The surface this nanobody covers on its target, a PX domain-containing protein from Peronosporaceae, spans helices and loops, with a hydrophobic patch beside several lysines and arginines. Every structure and binding outcome here comes from computation rather than experiment.

Target: MTYEILGVTRANKVMMYHIYAIDRATGERVLSIPKRFSEFNQLHEQLKVMKVPSASNLPKLPKPSVRSFLRGRRSKKTIEIREKAFGDFLHYIRDHEDLHESAAFQQFIAK

Starting binder: QVQLQESGGGLVQAGGSLKLSCTASGLTSTLIDQGWFRQIARKKREFVASIFYIFQETNYLDSVKGRFIISRDDAKNTLYLQMNSLKPEDTAVYYCAATDPDLVNSRGGFDKYWGQGTQVTVSS

Predicted structure:
Amino acid sequence: MTYEILGVTRANKVMMYHIYAIDRATGERVLSIPKRFSEFNQLHEQLKVMKVPSASNLPKLPKPSVRSFLRGRRSKKTIEIREKAFGDFLHYIRDHEDLHESAAFQQFIAK
Amino acid sequence: QVQLQESGGGLVQAGGSLKLSCTASGLTSTLIDQGWFRQIARKKREFVASIFYIFQETNYLDSVKGRFIISRDDAKNTLYLQMNSLKPEDTAVYYCAATDPDLVNSRGGFDKYWGQGTQVTVSS
């Protein structure tokens, strides 16, 4: 299985990032799971504190900057940066069995 | 809808202290980023301090580091700014601000919510 973010939706300002679980052998989309920014961060924090070897090298997620907070300015690339970071995070989990088989990740993709 | 209400401003002598409060209502999550800004007369509103909930990170304007302390009481949805060793240069209207990192507006950015402001006046 691999996991890809292949779409975003916005309803009532809530941005949802759609995770597609894809069978690597067939390319078939097996599952589609919408998640918000805060849910990715919750998973990241849960994995970061695990006592497993792979937890020490978790890819970082994007955090708000003082610049964006100060000016009220938003990067027009905010969504692109988030999609890439979440994708890299999911690929790291995919490639590390101790994280992939964790209760935290399995609950995250189960909804 | 998110509403912010500041309190705790007033007149104080140089070297004195004040504690500002900002109570938030209409929040659906405790995962919001908050901060304090100030507007000195005839100047642009400037950043003072922030607290980013998800990352547990605080940031300060260099001129207030070591004198101001930002904190939050999540149970009361209240943000604080403890201001110590106040100087006449700290005289301003202080504003509470908040944003929700899950919410993205139609332009791809984040809306910032503001309070009404509270006046802080530091006399020499």

Numbering runs sequentially along each chain, without an antibody scheme, and residues are the binder's unless marked as the target's. Each mutant is made from the best design so far, initially the starting binder.

Phe55 packs on target Lys63 and Pro64, Glu57 forms a salt bridge with that lysine, and Asp102 in CDR3 hydrogen-bonds to target Met15, Phe37 and Ser38. How do Phe55Leu, Glu57Leu and Asp102Asn affect recognition?

Prediction: Recognition suffers greatly, and no reliable complex emerges. Removing two negative charges from a basic site may be responsible.

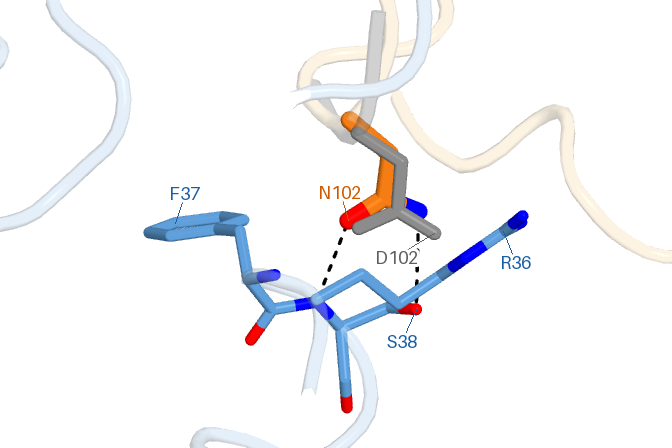
Asp102Asn, with the old side chain gray, the new one orange, and target Arg36, Phe37 and Ser38 blue. These views use one predicted model apiece and draw its polar contacts as dashes; the discussion ignores those that don't recur across predictions.

In CDR1, Leu31 has no steady contact and Gln34 grazes target Phe69. Is the Leu31Gln, Gln34Met mutant a stronger or weaker binder than the best design so far?

Prediction: Stronger, and both swaps are kept. Gln31 hydrogen-bonds to target Asn41 and the backbone of target Ser38, while Met34 stays marginal. Tyr53 also gains a hydrogen bond to target Glu45. An amide plausibly suits this polar helix, though neither swap is tested alone.

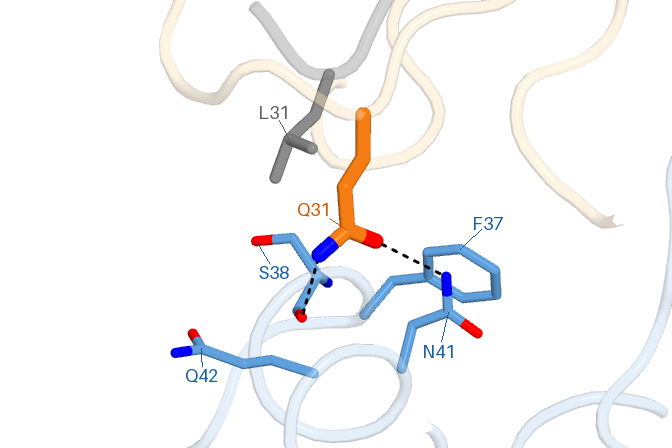
Leu31Gln beside target Ser38 and Asn41.

Glu57 pairs with target Lys63, whereas Asp100 has no steady partner. Would Glu57Phe with Asp100Glu bind more weakly or more strongly?

Prediction: Far more weakly, most likely, with no dependable pose. A phenyl ring cannot replace the salt bridge, which may explain the loss.

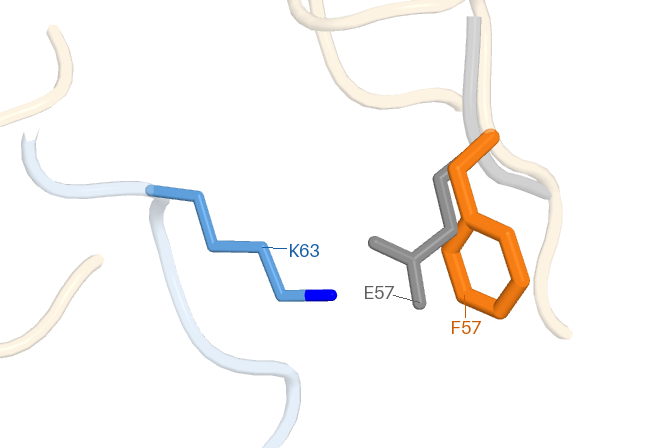
Glu57Phe laid onto the earlier pose, near target Lys63.

Gly35 brushes target Phe69, Phe52 packs on target Pro64, Ser65, Val66 and Phe69, and Tyr53 bonds to target Glu45. Would the Gly35Glu, Phe52Tyr, Tyr53Val mutant be preferred?

Prediction: No, the best design so far binds better. The mutant's placement is uncertain, but extra polar groups may sit poorly against the hydrophobic patch.

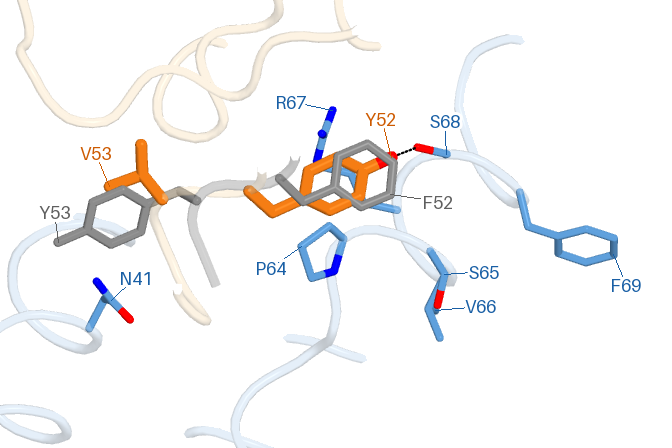
Phe52Tyr and Tyr53Val with target Asn41, Pro64, Val66 and Phe69.

Leu103 rests on target Lys13 and Val14, and Asp111 now only grazes that lysine. Are Leu103Arg and Asp111Asn tolerated without loss of affinity?

Prediction: No, much affinity is lost, and no convincing complex forms. Both swaps make CDR3 more positive near a target lysine, suggesting repulsion.

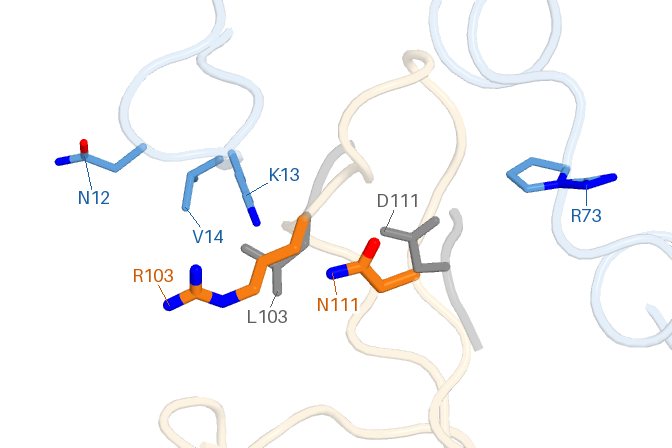
Leu103Arg and Asp111Asn with target Lys13, Val14 and Arg73.

Asp33 touches target Pro64, and Leu103 lies against target Lys13 and Val14. What is the binding consequence of Asp33Gln with Leu103Gln?

Prediction: Enhanced binding, so both carry forward. The glutamines keep those contacts, and Gln33 adds target Phe69. Asp102 gains a salt bridge to target Arg36 and Val104 reaches target Thr78 and Ile79, although Tyr53 releases target Glu45. A longer, neutral side chain at 33 may suit the hydrophobic patch, but the credit cannot be divided.

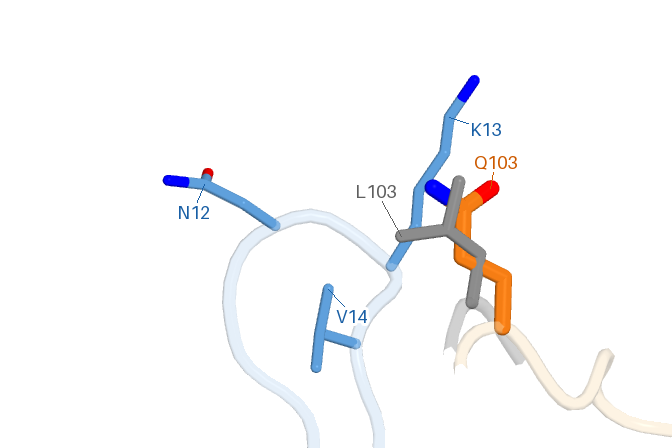
Leu103Gln beside target Asn12, Lys13 and Val14.

Asn59 contacts target Val66, Pro101 meets target Phe37 and Arg82, and the Gly108 backbone bonds to target Thr78. What do Asn59Lys, Pro101Ser and Gly108Tyr do to recognition?

Prediction: Recognition suffers badly, leaving the pose unresolved. Rigid proline and flexible glycine may both help shape CDR3.

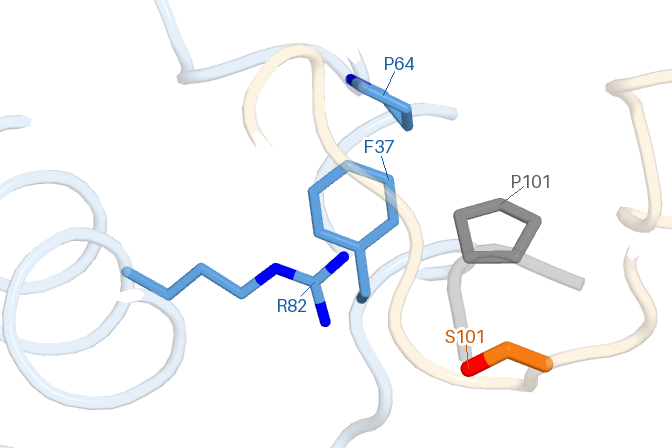
Pro101Ser overlaid on the earlier pose, with target Phe37, Pro64 and Arg82.

Thr28, Ser29 and Met34 lightly touch target Arg36, Ser38 and Phe69, respectively. Is the Thr28Asp, Ser29His, Met34Gln mutant stronger or weaker?

Prediction: Stronger, and all three are kept, restoring the original Gln34. None makes a firm contact. Elsewhere, Ile54, Phe55 and Val104 gain packing while Phe37 and Phe52 lose some. The contacts do not clearly explain the improvement.

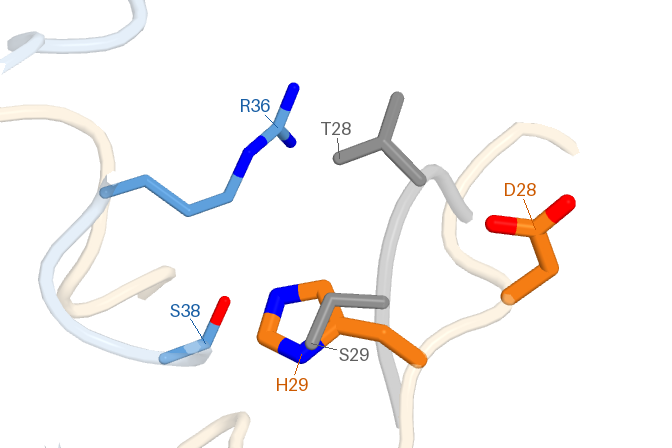
Ser29His and Thr28Asp near target Arg36 and Ser38.

Asp102 bonds to target Met15, Arg36, Phe37 and Ser38, while Gln103 leans on target Lys13. Would Asp102Leu with Gln103Arg weaken or strengthen binding?

Prediction: Weaken it sharply, most likely, with no trustworthy pose. Leucine cannot make aspartate's salt bridge or side-chain hydrogen bonds, and arginine probably meets repulsion.

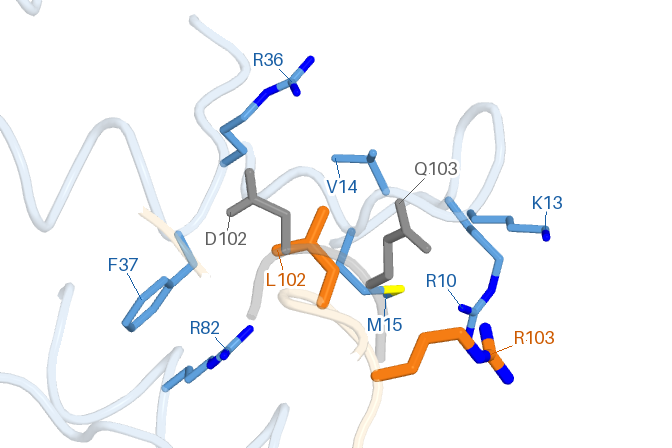
Asp102Leu and Gln103Arg laid onto the earlier pose, with target Lys13, Met15, Arg36 and Phe37.

Gly35 skims target Phe69, and Phe110 packs on target Pro64 and Arg82. Would the Gly35Arg, Phe110Ile mutant be preferred for engaging the target?

Prediction: No, the best design so far binds far better. The mutant finds no settled position. Arginine may crowd the patch, and isoleucine may fail to fill the ring's place.

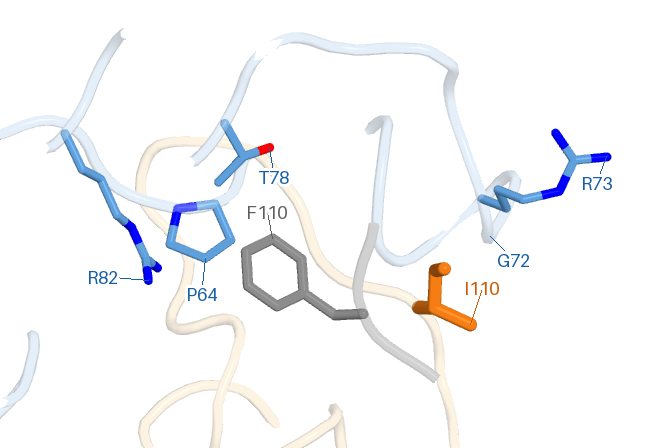
Phe110Ile overlaid on the earlier pose, with target Pro64, Thr78 and Arg82.

Arg107 grazes target Arg74, Ser75 and Lys76, and Phe110 lies against target Pro64 and Arg82. Are Arg107Thr and Phe110Tyr tolerated without loss of affinity?

Prediction: Yes, with affinity about unchanged, though neither is kept. Thr107 packs on target Arg74 and makes a backbone bond with target Ser75. Tyr110 retains target Pro64 and hydrogen-bonds to target Arg82, suggesting that either aromatic ring serves.

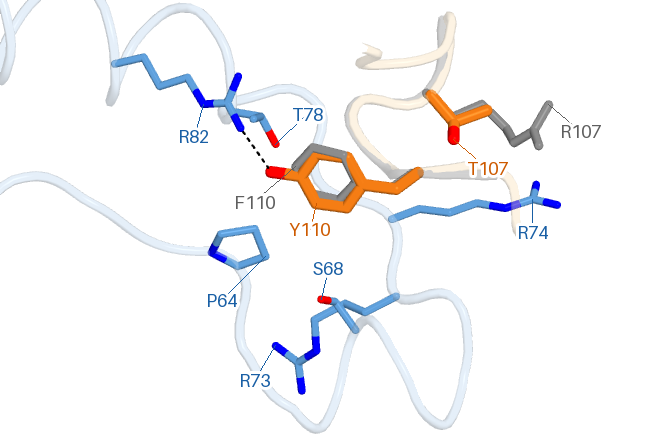
Phe110Tyr and Arg107Thr with target Pro64, Arg74 and Arg82.

Val104 packs on target Met15, Thr78 and Ile79, and Gly108 bonds to that threonine. What is the binding consequence of Val104Leu with Gly108Ser?

Prediction: Greatly reduced binding. Leu104 keeps the packing, but Ser108 switches its backbone bond to target Arg73. Phe110 loses its packing on target Arg82, as does Lys112 on target Phe69. Despite new backbone bonds, CDR3 seems to settle less favorably.

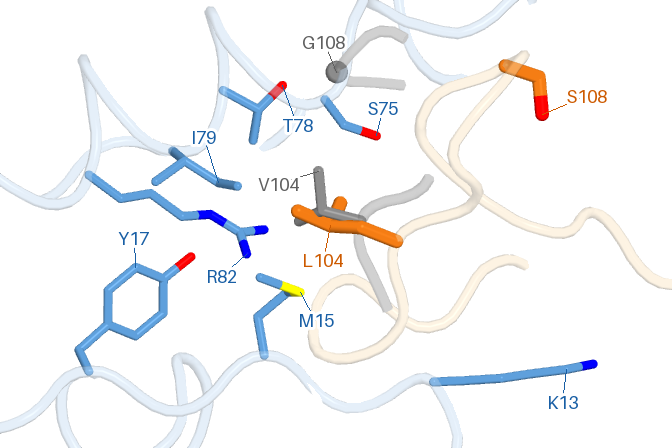
Val104Leu and Gly108Ser with target Met15, Thr78 and Ile79.

Phe52 rests on target Pro64, and Ala97 scarcely reaches target Phe69. How does recognition respond to Phe52Met and Ala97Leu?

Prediction: Recognition suffers. Met52 adds target Ser65 and Val66, and Leu97 packs on target Phe69, but Lys112 loses its packing and hydrogen bond there. The larger leucine may displace a more useful contact.

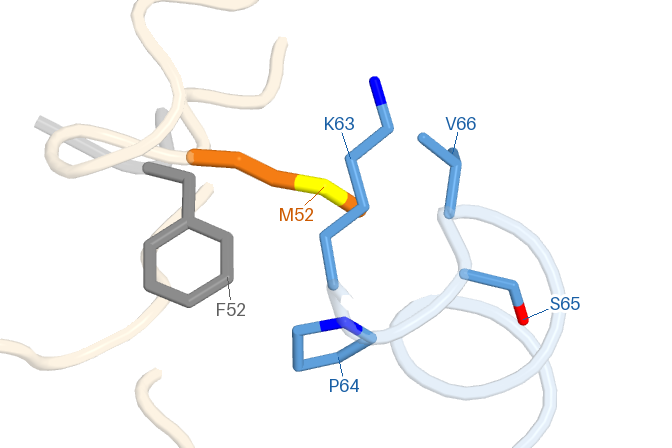
Phe52Met beside target Pro64, Ser65 and Val66.

Gln31 bonds to target Ser38 and Asn41, Gln33 packs on target Phe69, and Lys112 bonds to that residue's backbone. Would Gln31Ile, Gln33Ala and Lys112Asp make binding weaker or stronger?

Prediction: Much weaker, most likely. Ile31 and Asp112 keep some packing but lose the hydrogen bonds, and Ala33 has no steady contact. The missing hydrogen-bond donors probably contribute.

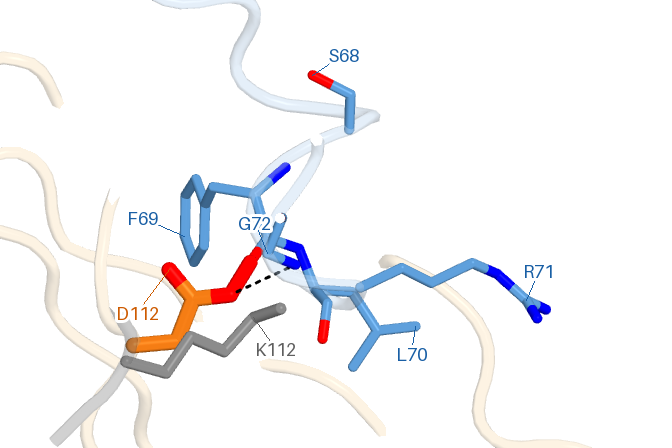
Lys112Asp near target Phe69, Leu70 and Arg71.

Ile54 touches target Glu45, and Asp102 bonds to target Met15, Arg36, Phe37 and Ser38. Would the Ile54Leu, Asp102Glu mutant be preferred?

Prediction: No, the best design so far binds much better. Leu54 only brushes target Asn41. Glu102 keeps the salt bridge but loses the bond to the target Phe37 backbone, and other CDR3 contacts loosen. Length appears to matter here as well as charge.

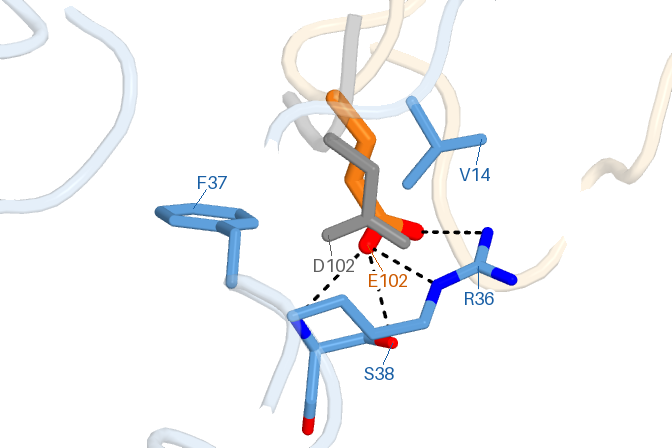
Asp102Glu with target Arg36, Phe37 and Ser38.

Gln34 grazes target Phe69, Gln103 contacts target Lys13, and Val104 sits against target Met15, Thr78 and Ile79. Are Gln34Met, Gln103Arg and Val104Leu tolerated without loss of affinity?

Prediction: No, affinity falls steeply, and no reliable arrangement appears. Met34 featured in an earlier improvement, so suspicion falls on Arg103 and Leu104, each seen only in losing mutants.

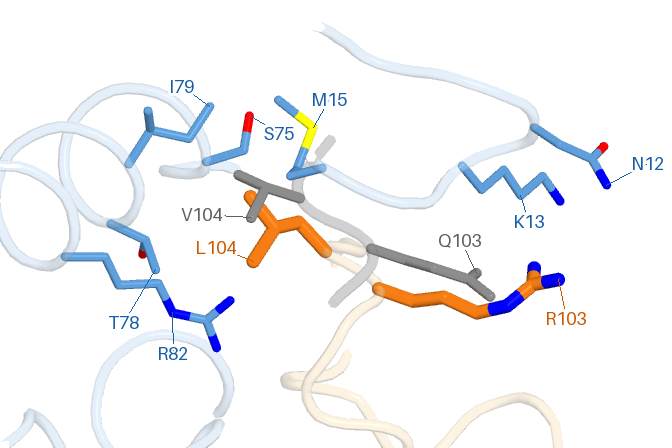
Val104Leu and Gln103Arg with target Lys13, Met15, Thr78 and Ile79.

Gln33 packs on target Phe69, and Phe110 on target Pro64 and Arg82. What do Gln33Leu and Phe110Val mean for binding?

Prediction: Greatly reduced binding. Leu33 holds its contact, but Val110 has no steady partner, making the missing ring the likelier cause.

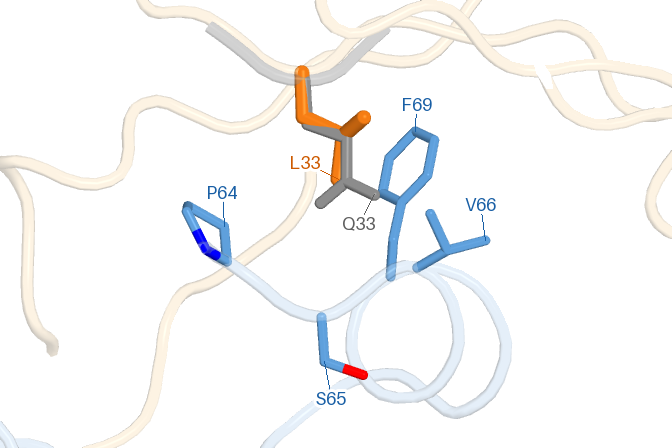
Gln33Leu beside target Pro64 and Phe69.

The best design overall carries Thr28Asp, Ser29His, Leu31Gln, Asp33Gln and Leu103Gln. It is predicted to bind far better than the start, with moderate confidence in its modelled interface.

Final binder: QVQLQESGGGLVQAGGSLKLSCTASGLDHTQIQQGWFRQIARKKREFVASIFYIFQETNYLDSVKGRFIISRDDAKNTLYLQMNSLKPEDTAVYYCAATDPDQVNSRGGFDKYWGQGTQVTVSS

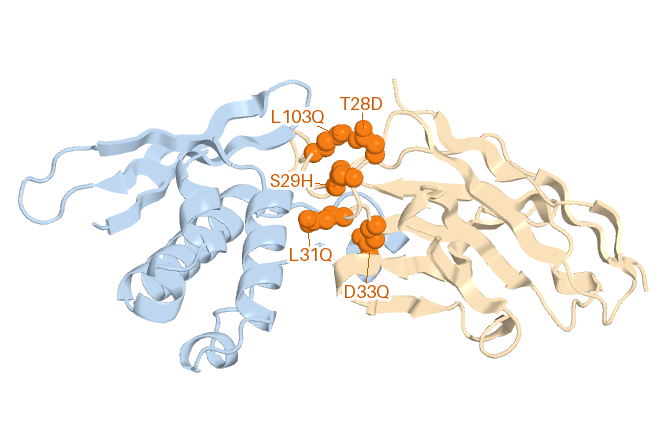
The final complex, with the target pale blue, the binder pale orange and side chains that differ from the start as orange spheres.

Since swaps always come in groups, the preferences of single positions are inferences. In CDR3, the predictions favor a short, acidic Asp102 against target Arg36, Phe37 and Ser38, flanked by Pro101, a neutral residue at 103 and a compact Val104. They also favor flexible Gly108, an aromatic ring at 110 against target Pro64 and Arg82, and Lys112 as a donor to the target Phe69 backbone.

Elsewhere, they favor an amide at 31 for target Ser38 and Asn41, and an acid at 57 for target Lys63. Gln33, Phe52 and framework Phe37 and Phe47 cover the hydrophobic patch at target Pro64, Phe69 and Leu70. The predictions argue against arginine at 103, large charged residues at 35, branched aliphatic residues at 110, and trading established hydrogen bonds or salt bridges for extra hydrophobic bulk.